The binder covers a patch of a YcfA family protein where a long, glycine-rich loop runs beside short strands, offering exposed backbone, hydrophobic side chains and a few charges.

The target sequence: MPDHKIRPVSWNGLVRGLRNFGFEGPYSGGKHPFMIRDDLVLTVPNPHTKEIGVDLLMRILKQAGISREEWVLSEER

The starting antibody Fv: VH: EVQLVESGAEVVKPGASVKMSCKASGYTYTIDVAHWIKQTPGQGLEWIGAIDIDDGDTSYTQKFKVKATLTSDKSSSTAYMQLSSLTSEDSAVYFCARRFISTTGISTYWGQGTSVTVSS VL: DIVMTQSPASLTVSLGQRATISCRASKSPSGGWTESVHWYQQRPGQPPKLLIYLAYRLDSGVPARFNGSGSGTDFTLNIHPVEEEDAATYYCQHISDTSSTFGSGTKLEIK

This is the structural model for those sequences.
Amino acid sequence: MPDHKIRPVSWNGLVRGLRNFGFEGPYSGGKHPFMIRDDLVLTVPNPHTKEIGVDLLMRILKQAGISREEWVLSEER
Amino acid sequence: EVQLVESGAEVVKPGASVKMSCKASGYTYTIDVAHWIKQTPGQGLEWIGAIDIDDGDTSYTQKFKVKATLTSDKSSSTAYMQLSSLTSEDSAVYFCARRFISTTGISTYWGQGTSVTVSS
Amino acid sequence: DIVMTQSPASLTVSLGQRATISCRASKSPSGGWTESVHWYQQRPGQPPKLLIYLAYRLDSGVPARFNGSGSGTDFTLNIHPVEEEDAATYYCQHISDTSSTFGSGTKLEIK
């Protein structure tokens, strides 16, 4: 397998990646945008001017039920 | 189970102010936004504004920016709306609708409405 | 602000037939956003009740004869088959991060 290292992403990159895992959105939700898959609602903060760092990304992926490996593989295609 | 209680009916004189409340209980959420909606008898729904219960952030329709003031008390999960300088045009039912977003879904609950009658 | 144009203003449908209600947003969402459109039922003397959220998702306990669809600017609520308890006024709602707008409403009568 290629490099499994997780990297920072843009908000648009996060949104596109999450759509690959079946999430719909983003939708307006008050404080932060959210995306939804079935009944699972995921807050996806938009930093506007900077990337989403690895720490925040890993928290989002954990809430989404997406492993580091699944995410990295989805990014390689 | 979610319970949403709006404050009772008000009969007030022109020029007065009124403050109504909307208390929610029985839920777990990530986001809780209170929306306020005006309905005059036989008419449609008119959005006034909304407040995020947790941080007090508000938004209003331009028409209501002066008329209405939204506040919240996070500890009691209560949203408030004050209407000022009341006229007969303000006589209506005012609904509170709470939009709850949690990791397990999205829900919207409407209160029974607060009737305001502005009478000389 | 977004204007939601709802049609028709009223309709009469025979029991068991299909009722179709339309809403059109004055503009599409920009910046990769997805439209946040919801549908409500209001029976006389009652507060509105959520039927459909996020264009097509049924709220808990809502019968499957209610169906929401649409994207971009055009959204539709279908009721099939129509039952007597469906006599009510129906509203669409658009929610953005800064504002919200309701459609003007559609009164459904059953004959």

Residues marked HC or LC belong to the binder's heavy or light chain, numbered sequentially along each, and unmarked residues belong to the target. All structures and binding outcomes here are computed predictions, not measurements.

At the start, CDR-L1 lies along the loop from Gly25 to Ser28, and CDR-L2 meets Glu24 and Ile36. CDR-H3 covers Phe34 and Val41, while CDR-H1 and CDR-H2 reach Gly29 and Lys31.

## Trial 1: HC 103 and LC 33

With proline in place of HC Thr103 and isoleucine in place of LC Trp33, is the binder a weaker or stronger partner? Stronger, the prediction says.

In CDR-H3, proline keeps the backbone hydrogen bond to Val41 and may stiffen the loop. In CDR-L1, isoleucine covers Pro26, Tyr27, Ser28 and Pro33 as tryptophan did, and LC Thr34 gains a bond to the Pro26 backbone. Neither substitution can be credited alone, and both enter the working design.

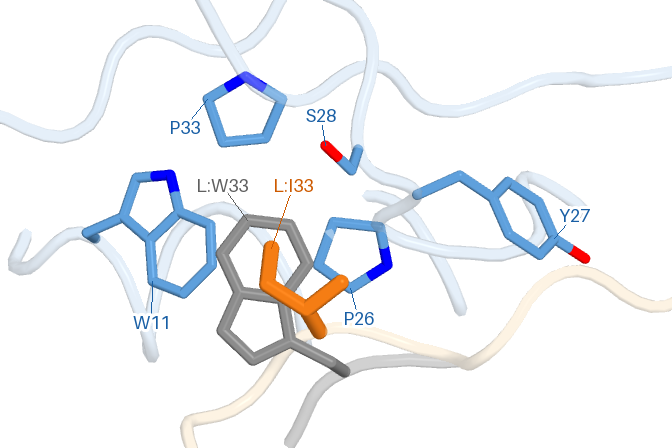
Isoleucine in place of LC Trp33 near Trp11, Pro26, Tyr27, Ser28 and Pro33, with the old side chain gray, the new one orange and target residues blue. Each close-up shows one of several predicted models, with close polar atoms joined by dashes; the text counts only contacts that most of the models share.

## Trial 2: LC 57

Might histidine in place of LC Arg57 bind more poorly? Yes, poorer binding is expected.

This CDR-L2 arginine forms a salt bridge with Glu24, rests against Ile36 and hydrogen-bonds to the Asp38 backbone. Histidine, shorter and mostly uncharged, manages only a hydrogen bond to Glu24. A backbone bond between HC Gly105 and Asp39 also goes. Arginine stays.

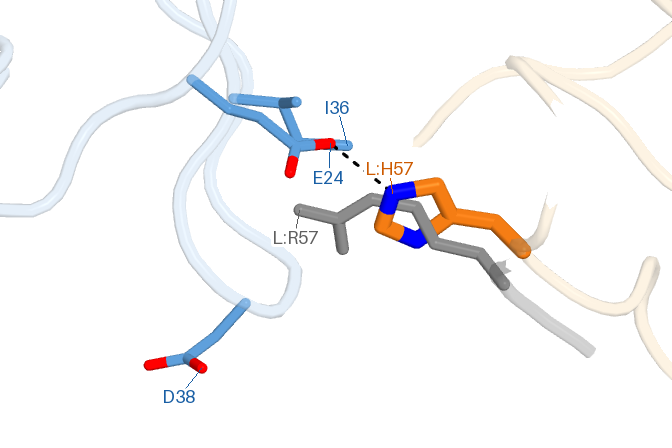
Histidine in place of LC Arg57, with Glu24, Ile36 and Asp38.

## Trial 3: HC 106

Is threonine in place of HC Ile106 expected to increase affinity? No, little change is expected.

Isoleucine sits against Phe34 and Val41, whereas the smaller, more polar threonine only grazes Val41. This piece of CDR-H3 packing seems dispensable, but the working design is unchanged.

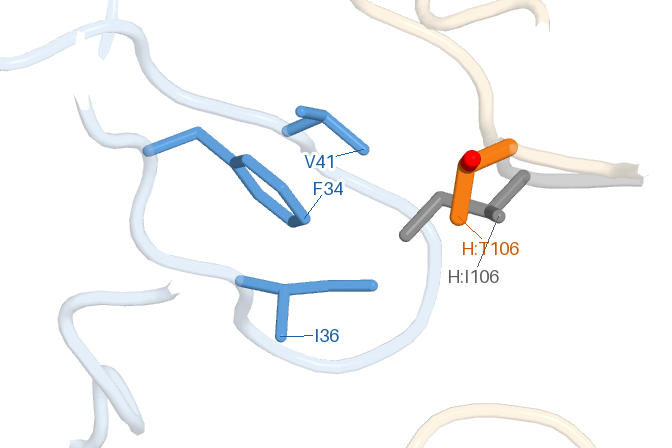
Threonine in place of HC Ile106, with Phe34, Ile36 and Val41.

## Trial 4: LC 34 and 97

What is the verdict on valine in place of LC Thr34 with serine in place of LC Asp97? Neutral for predicted binding.

Valine gives up threonine's side-chain bonds to the Gly25 and Pro26 backbone, keeping the packing against Gly25 and Tyr27 and the main-chain bond to Pro26. In CDR-L3, a faint contact with Ser28 becomes a backbone hydrogen bond. The pair is not kept.

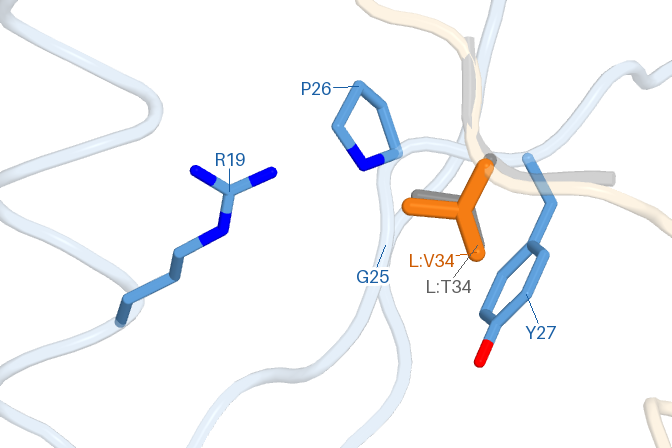
Valine in place of LC Thr34, with Arg19, Gly25, Pro26 and Tyr27.

## Trial 5: HC 52 and LC 57

Which way does binding move with asparagine in place of both HC Asp52 and LC Arg57? Steeply downward, by prediction.

The variant cannot be placed reliably on the target, so its contacts are unknown. It loses arginine's charge beside Glu24 and a CDR-H2 acid on the fringe of Gly30 and Lys31. Either loss could matter, and both substitutions are dropped.

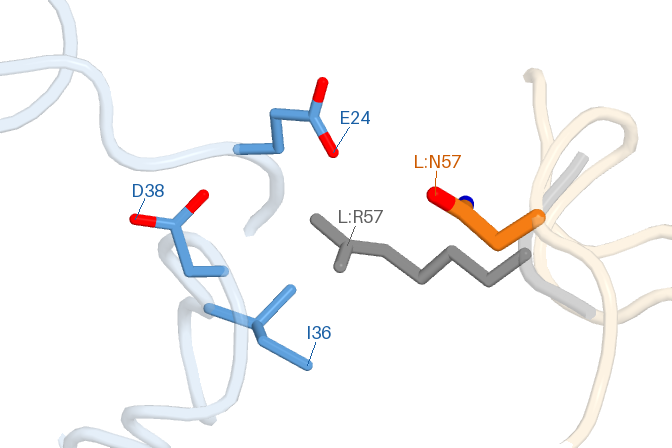
Asparagine in place of LC Arg57, with the variant laid onto the earlier design's pose near Glu24, Ile36 and Asp38.

## Trial 6: HC 99 and 103, LC 57 and 97

Do serine in place of HC Arg99, tyrosine in place of HC Pro103, lysine in place of LC Arg57 and glutamate in place of LC Asp97 make a poorer binder than the working design? Yes, a poorer one is predicted.

Tyrosine keeps the Val41 bond and reaches Leu40 and Gln63, glutamate's backbone bonds to Ser28, and serine loses a slight contact with Phe34. Lysine retains Ile36 but misses Glu24 and Asp38, suggesting that charge alone cannot replace arginine's branched tip. The blame cannot be divided, and none is kept.

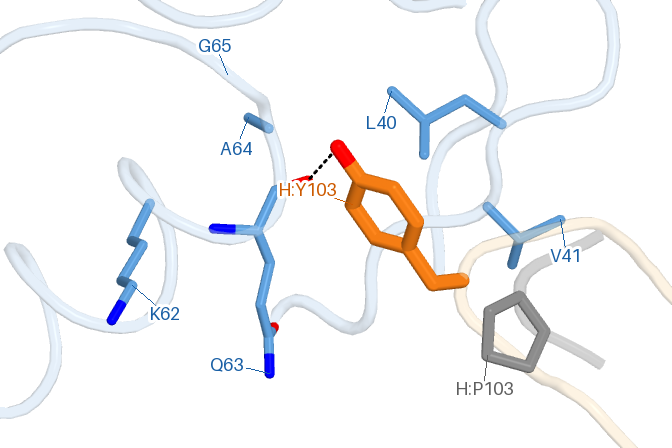
Tyrosine in place of HC Pro103, with Leu40, Val41 and Gln63.

## Trial 7: LC 36 and 56

Do alanine in place of LC Ser36 and histidine in place of LC Tyr56 make a weaker or stronger partner? Neither, according to the prediction.

In CDR-L1, alanine sits more snugly against Tyr27. In CDR-L2, histidine keeps tyrosine's hydrogen bond to Glu24 but not its packing. A small gain may offset a small loss, and the working design stands.

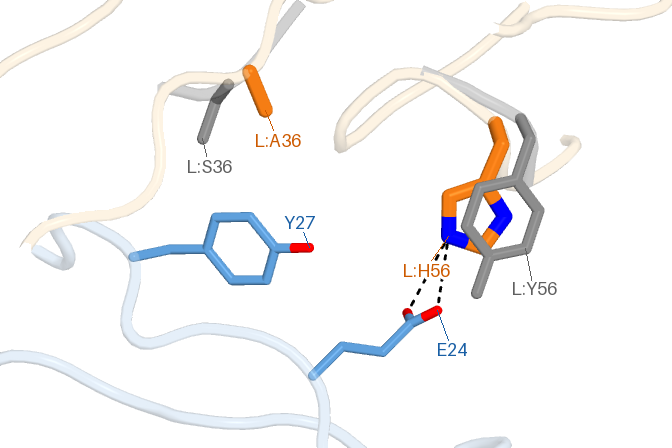
Histidine in place of LC Tyr56 and alanine in place of LC Ser36, with Glu24 and Tyr27.

## Trial 8: LC 34

Might valine in place of LC Thr34, by itself, bind more poorly? No, it is predicted to bind better.

The hydroxyl's bonds go, but the main-chain bond to Pro26 survives, and valine now packs against Pro26 as well as Gly25 and Tyr27. A nonpolar group of similar shape seems to suit these rings, and the LC 97 serine may have masked that in trial 4. The HC Gly105 bond to Asp39 disappears here too, so it looks inessential. Valine joins the working design.

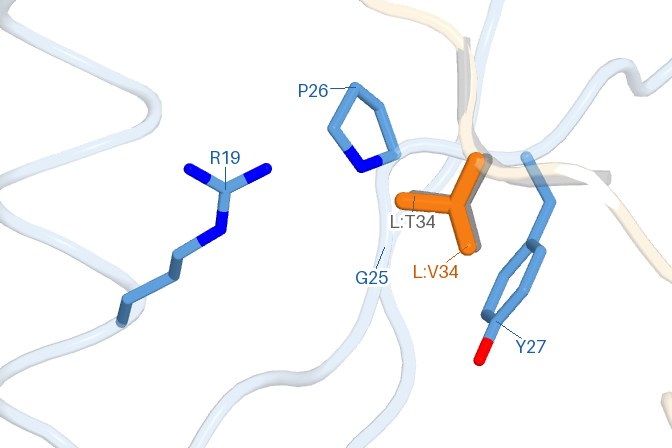
Valine in place of LC Thr34, with Arg19, Gly25, Pro26 and Tyr27.

## Trial 9: HC 31, 33 and 99, LC 33

Is affinity expected to increase with aspartate in place of HC Ile31, isoleucine in place of HC Val33, histidine in place of HC Arg99 and phenylalanine in place of LC Ile33? Yes, an increase is expected.

In CDR-H1, isoleucine only brushed Gly29, while aspartate lies against Gly30 and Lys31 and bonds to the Lys31 backbone, placing an acid near a positive charge. Phenylalanine trades Ser28 for Trp11, keeping Pro26, Tyr27 and Pro33. HC Ile33 and HC His99 make only light contact. Nearby, LC Gly32 bonds to Arg19 and LC Ser36 to the Ser28 backbone. The credit belongs to the group, and all four are carried forward.

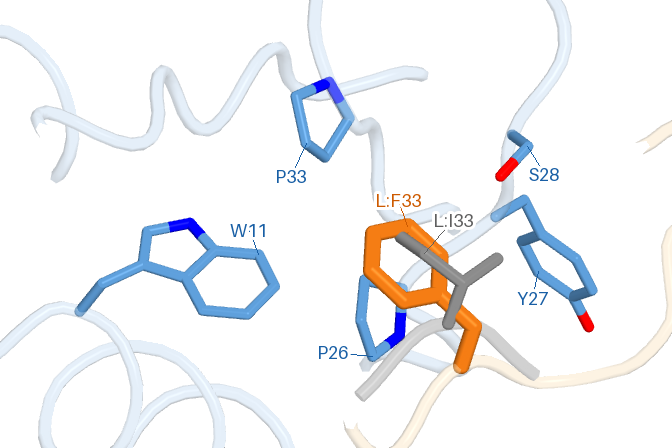
Phenylalanine in place of LC Ile33, with Trp11, Pro26, Tyr27, Ser28 and Pro33.

## Trial 10: HC 30 and 102, LC 36 and 54

What is the verdict on histidine in place of HC Thr30, tryptophan in place of HC Ser102, isoleucine in place of LC Ser36 and valine in place of LC Leu54? Strongly detrimental to predicted binding.

Isoleucine exchanges the Ser28 hydrogen bond for packing against Tyr27 and Phe34, and the shorter valine loses Ile36. Histidine and tryptophan add no real contact. HC Asp31 slips off Gly30 and Lys31, although HC Asp54 gains a salt bridge to Lys31. The added bulk may unseat the binder, and all four are discarded.

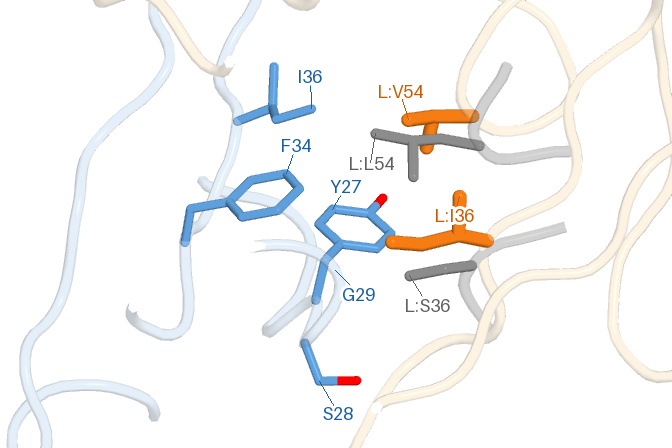
Isoleucine in place of LC Ser36 and valine in place of LC Leu54, with Tyr27, Ser28, Phe34 and Ile36.

## Trial 11: HC 33

Which way does binding move with alanine in place of HC Ile33? Nowhere; the prediction stays about flat.

Isoleucine only skims Gly29, Gly30 and Lys31, so little seems lost when alanine falls short of them. LC Ile95 picks up Gly29, and LC Leu54 picks up Phe34. Isoleucine remains.

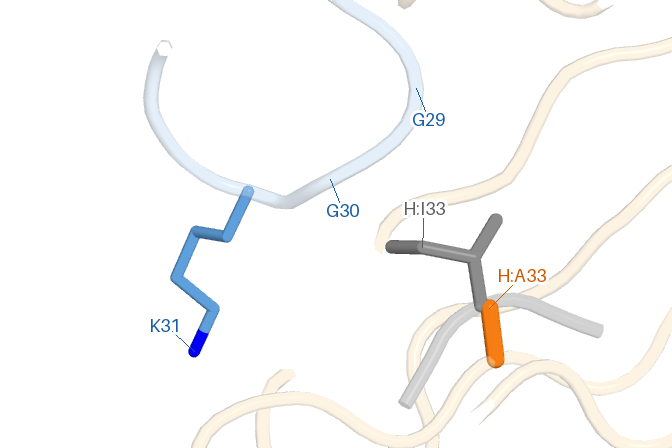
Alanine in place of HC Ile33, with Gly29, Gly30 and Lys31.

## Trial 12: HC 55 and LC 57

Do serine in place of HC Asp55 and valine in place of LC Arg57 make a poorer binder? Yes, a far poorer one is predicted.

Neither new side chain holds on to the target. The CDR-H2 salt bridge to Lys31 goes, along with arginine's hold on Glu24, Ile36 and Asp38. Losing charge pairs on both chains plausibly explains the drop, though their shares are unknown. Neither substitution is kept.

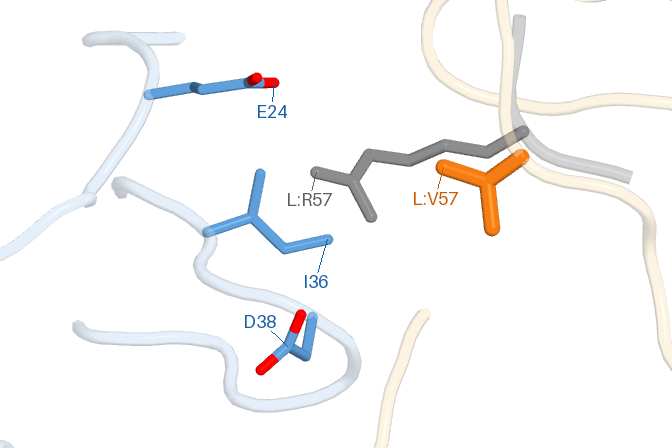
Valine in place of LC Arg57, with Glu24, Ile36 and Asp38.

## Trial 13: LC 33

Does tyrosine in place of LC Phe33 make a weaker or stronger partner? Apparently neither, as modeled.

Both rings lie against Trp11, Pro26, Tyr27 and Pro33, and the added hydroxyl finds no bond. HC Asp52 gains a salt bridge to Lys31 without evident benefit. Phenylalanine stays.

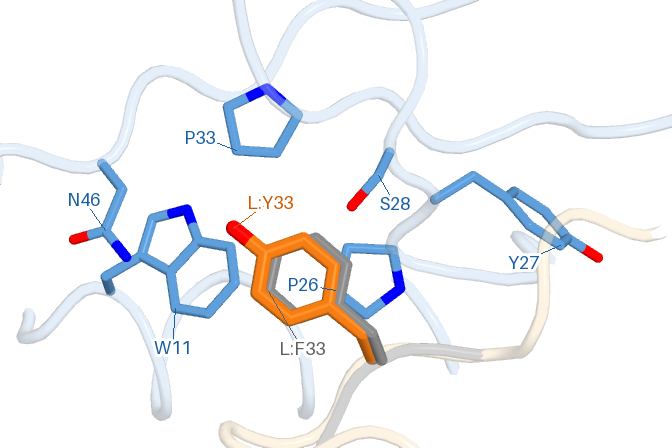
Tyrosine in place of LC Phe33, with Trp11, Pro26, Tyr27, Pro33 and Asn46.

## Trial 14: LC 57

Might proline in place of LC Arg57 bind more poorly? Yes, much poorer binding is expected.

Proline reaches none of Glu24, Ile36 or Asp38, and neighboring LC Tyr56 loses its own hydrogen bond to Glu24. The rigid ring may distort CDR-L2 on top of removing the charge. Arginine is retained.

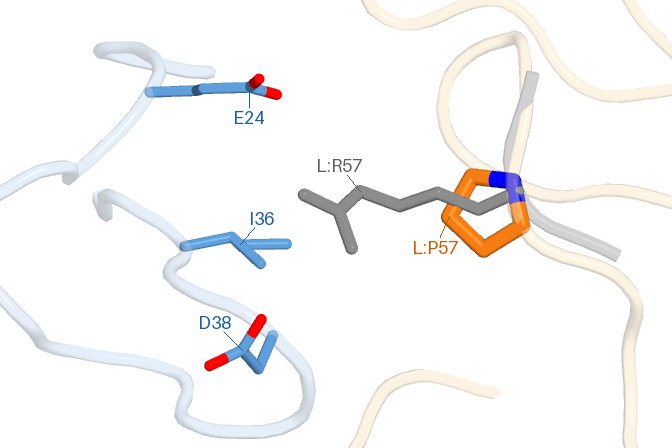
Proline in place of LC Arg57, with Glu24, Ile36 and Asp38.

## Trial 15: HC 33 and LC 56

Is affinity expected to increase with methionine in place of HC Ile33 and tryptophan in place of LC Tyr56? No, a decrease is expected.

Tryptophan loses tyrosine's hydrogen bond and only grazes Glu24. Methionine stays at the margin of Gly29 and Gly30, while HC Asp31 loses its bond to the Lys31 backbone. Either lost bond could be responsible, and the pair is dropped.

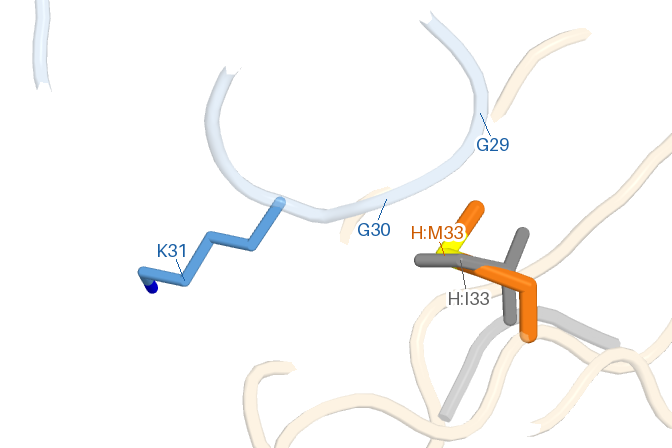
Methionine in place of HC Ile33, with Gly29, Gly30 and Lys31.

## Trial 16: HC 31 and 103

What is the verdict on isoleucine in place of HC Asp31 with serine in place of HC Pro103? Detrimental to predicted binding.

Serine preserves the backbone bond to Val41. Isoleucine settles against Gly29, giving up aspartate's contacts with Gly30 and Lys31, and LC Ser36 loses its Ser28 bond. The contacts cast suspicion on HC 31, though this pair cannot settle it. Neither is adopted.

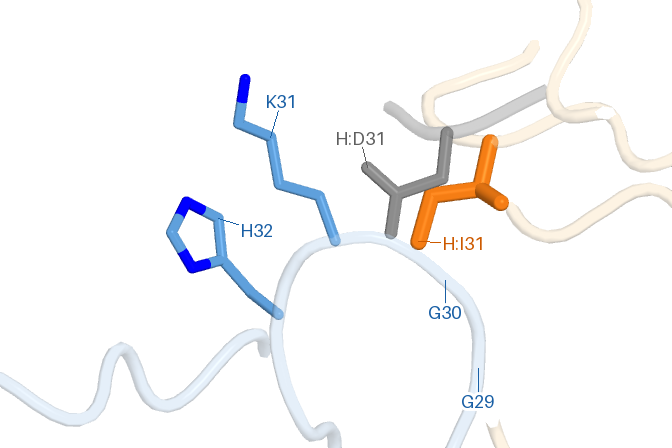
Isoleucine in place of HC Asp31, with Gly29, Gly30, Lys31 and His32.

## Trial 17: LC 33

Which way does binding move with proline in place of LC Phe33? Sharply downward, in the prediction.

Proline touches only the target's Pro33, abandoning Trp11, Pro26 and Tyr27. LC Gly32 also loses Arg19, and LC Val34 shifts from Gly25 to Pro26. Proline is probably too small for this hydrophobic patch and may reshape CDR-L1. Phenylalanine remains.

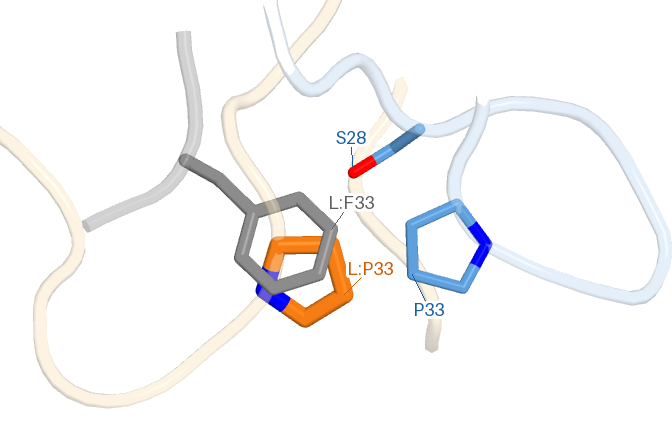
Proline in place of LC Phe33, with the old binder laid onto the new pose near the target's Ser28 and Pro33.

## Trial 18: HC 103

Does serine in place of HC Pro103, alone, make a poorer binder? No, a roughly equivalent one is predicted.

The Val41 bond uses the main chain and survives, and HC Asp52 gains a salt bridge to Lys31. Proline's rigidity therefore seems unnecessary, and the decline in trial 16 points to the loss of HC Asp31. The working design is unchanged.

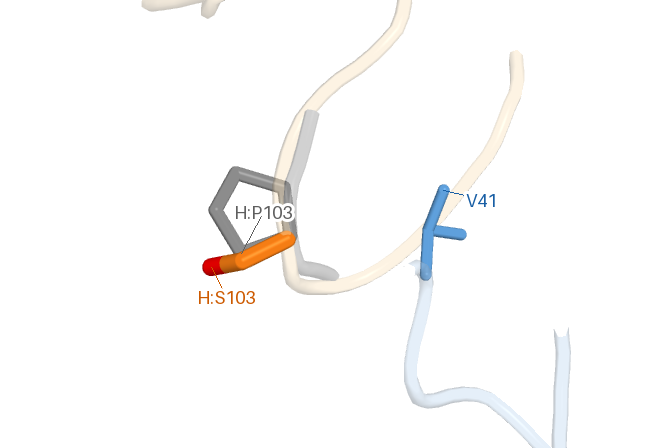
Serine in place of HC Pro103, with Val41.

## What this target wants

The best design is the one from trial 9, carrying HC Asp31, HC Ile33, HC His99, HC Pro103, LC Phe33 and LC Val34. It is predicted to bind far better than the start, with moderate confidence in the modeled interface.

Its sequence: VH: EVQLVESGAEVVKPGASVKMSCKASGYTYTDDIAHWIKQTPGQGLEWIGAIDIDDGDTSYTQKFKVKATLTSDKSSSTAYMQLSSLTSEDSAVYFCARHFISPTGISTYWGQGTSVTVSS VL: DIVMTQSPASLTVSLGQRATISCRASKSPSGGFVESVHWYQQRPGQPPKLLIYLAYRLDSGVPARFNGSGSGTDFTLNIHPVEEEDAATYYCQHISDTSSTFGSGTKLEIK

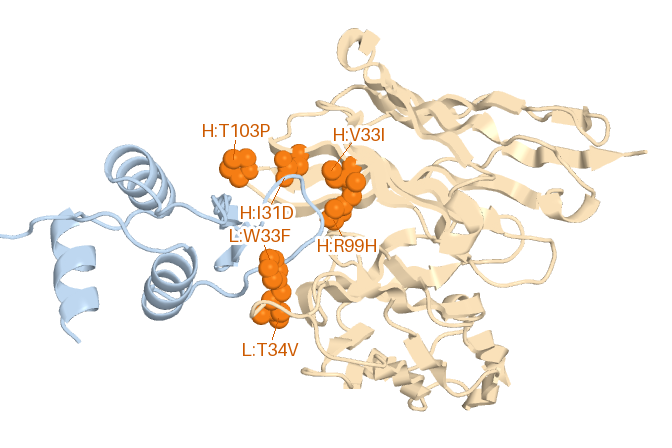
The whole final complex, with the target pale blue, the binder pale orange and side chains that differ from the start as orange spheres.

The predictions favor arginine at LC 57, spanning Glu24, Ile36 and Asp38, since every variant without it fares worse. Beside it, they lean toward an LC 56 side chain that can hydrogen-bond to Glu24. The patch of Trp11, Pro26, Tyr27 and Pro33 suits a sizable, largely nonpolar side chain at LC 33, with phenylalanine and tyrosine about equal, and valine is preferred to threonine at LC 34. Around Lys31 the predictions favor acids, with clearer evidence for HC Asp31 than for HC Asp55.

HC 103 bonds to Val41 through its backbone and accepts proline or serine, while HC 33 and HC 106 tolerate smaller side chains. The changes to avoid are proline at LC 33 or LC 57, removing the charges that face Glu24 and Lys31, and, more tentatively, adding bulk at several positions at once.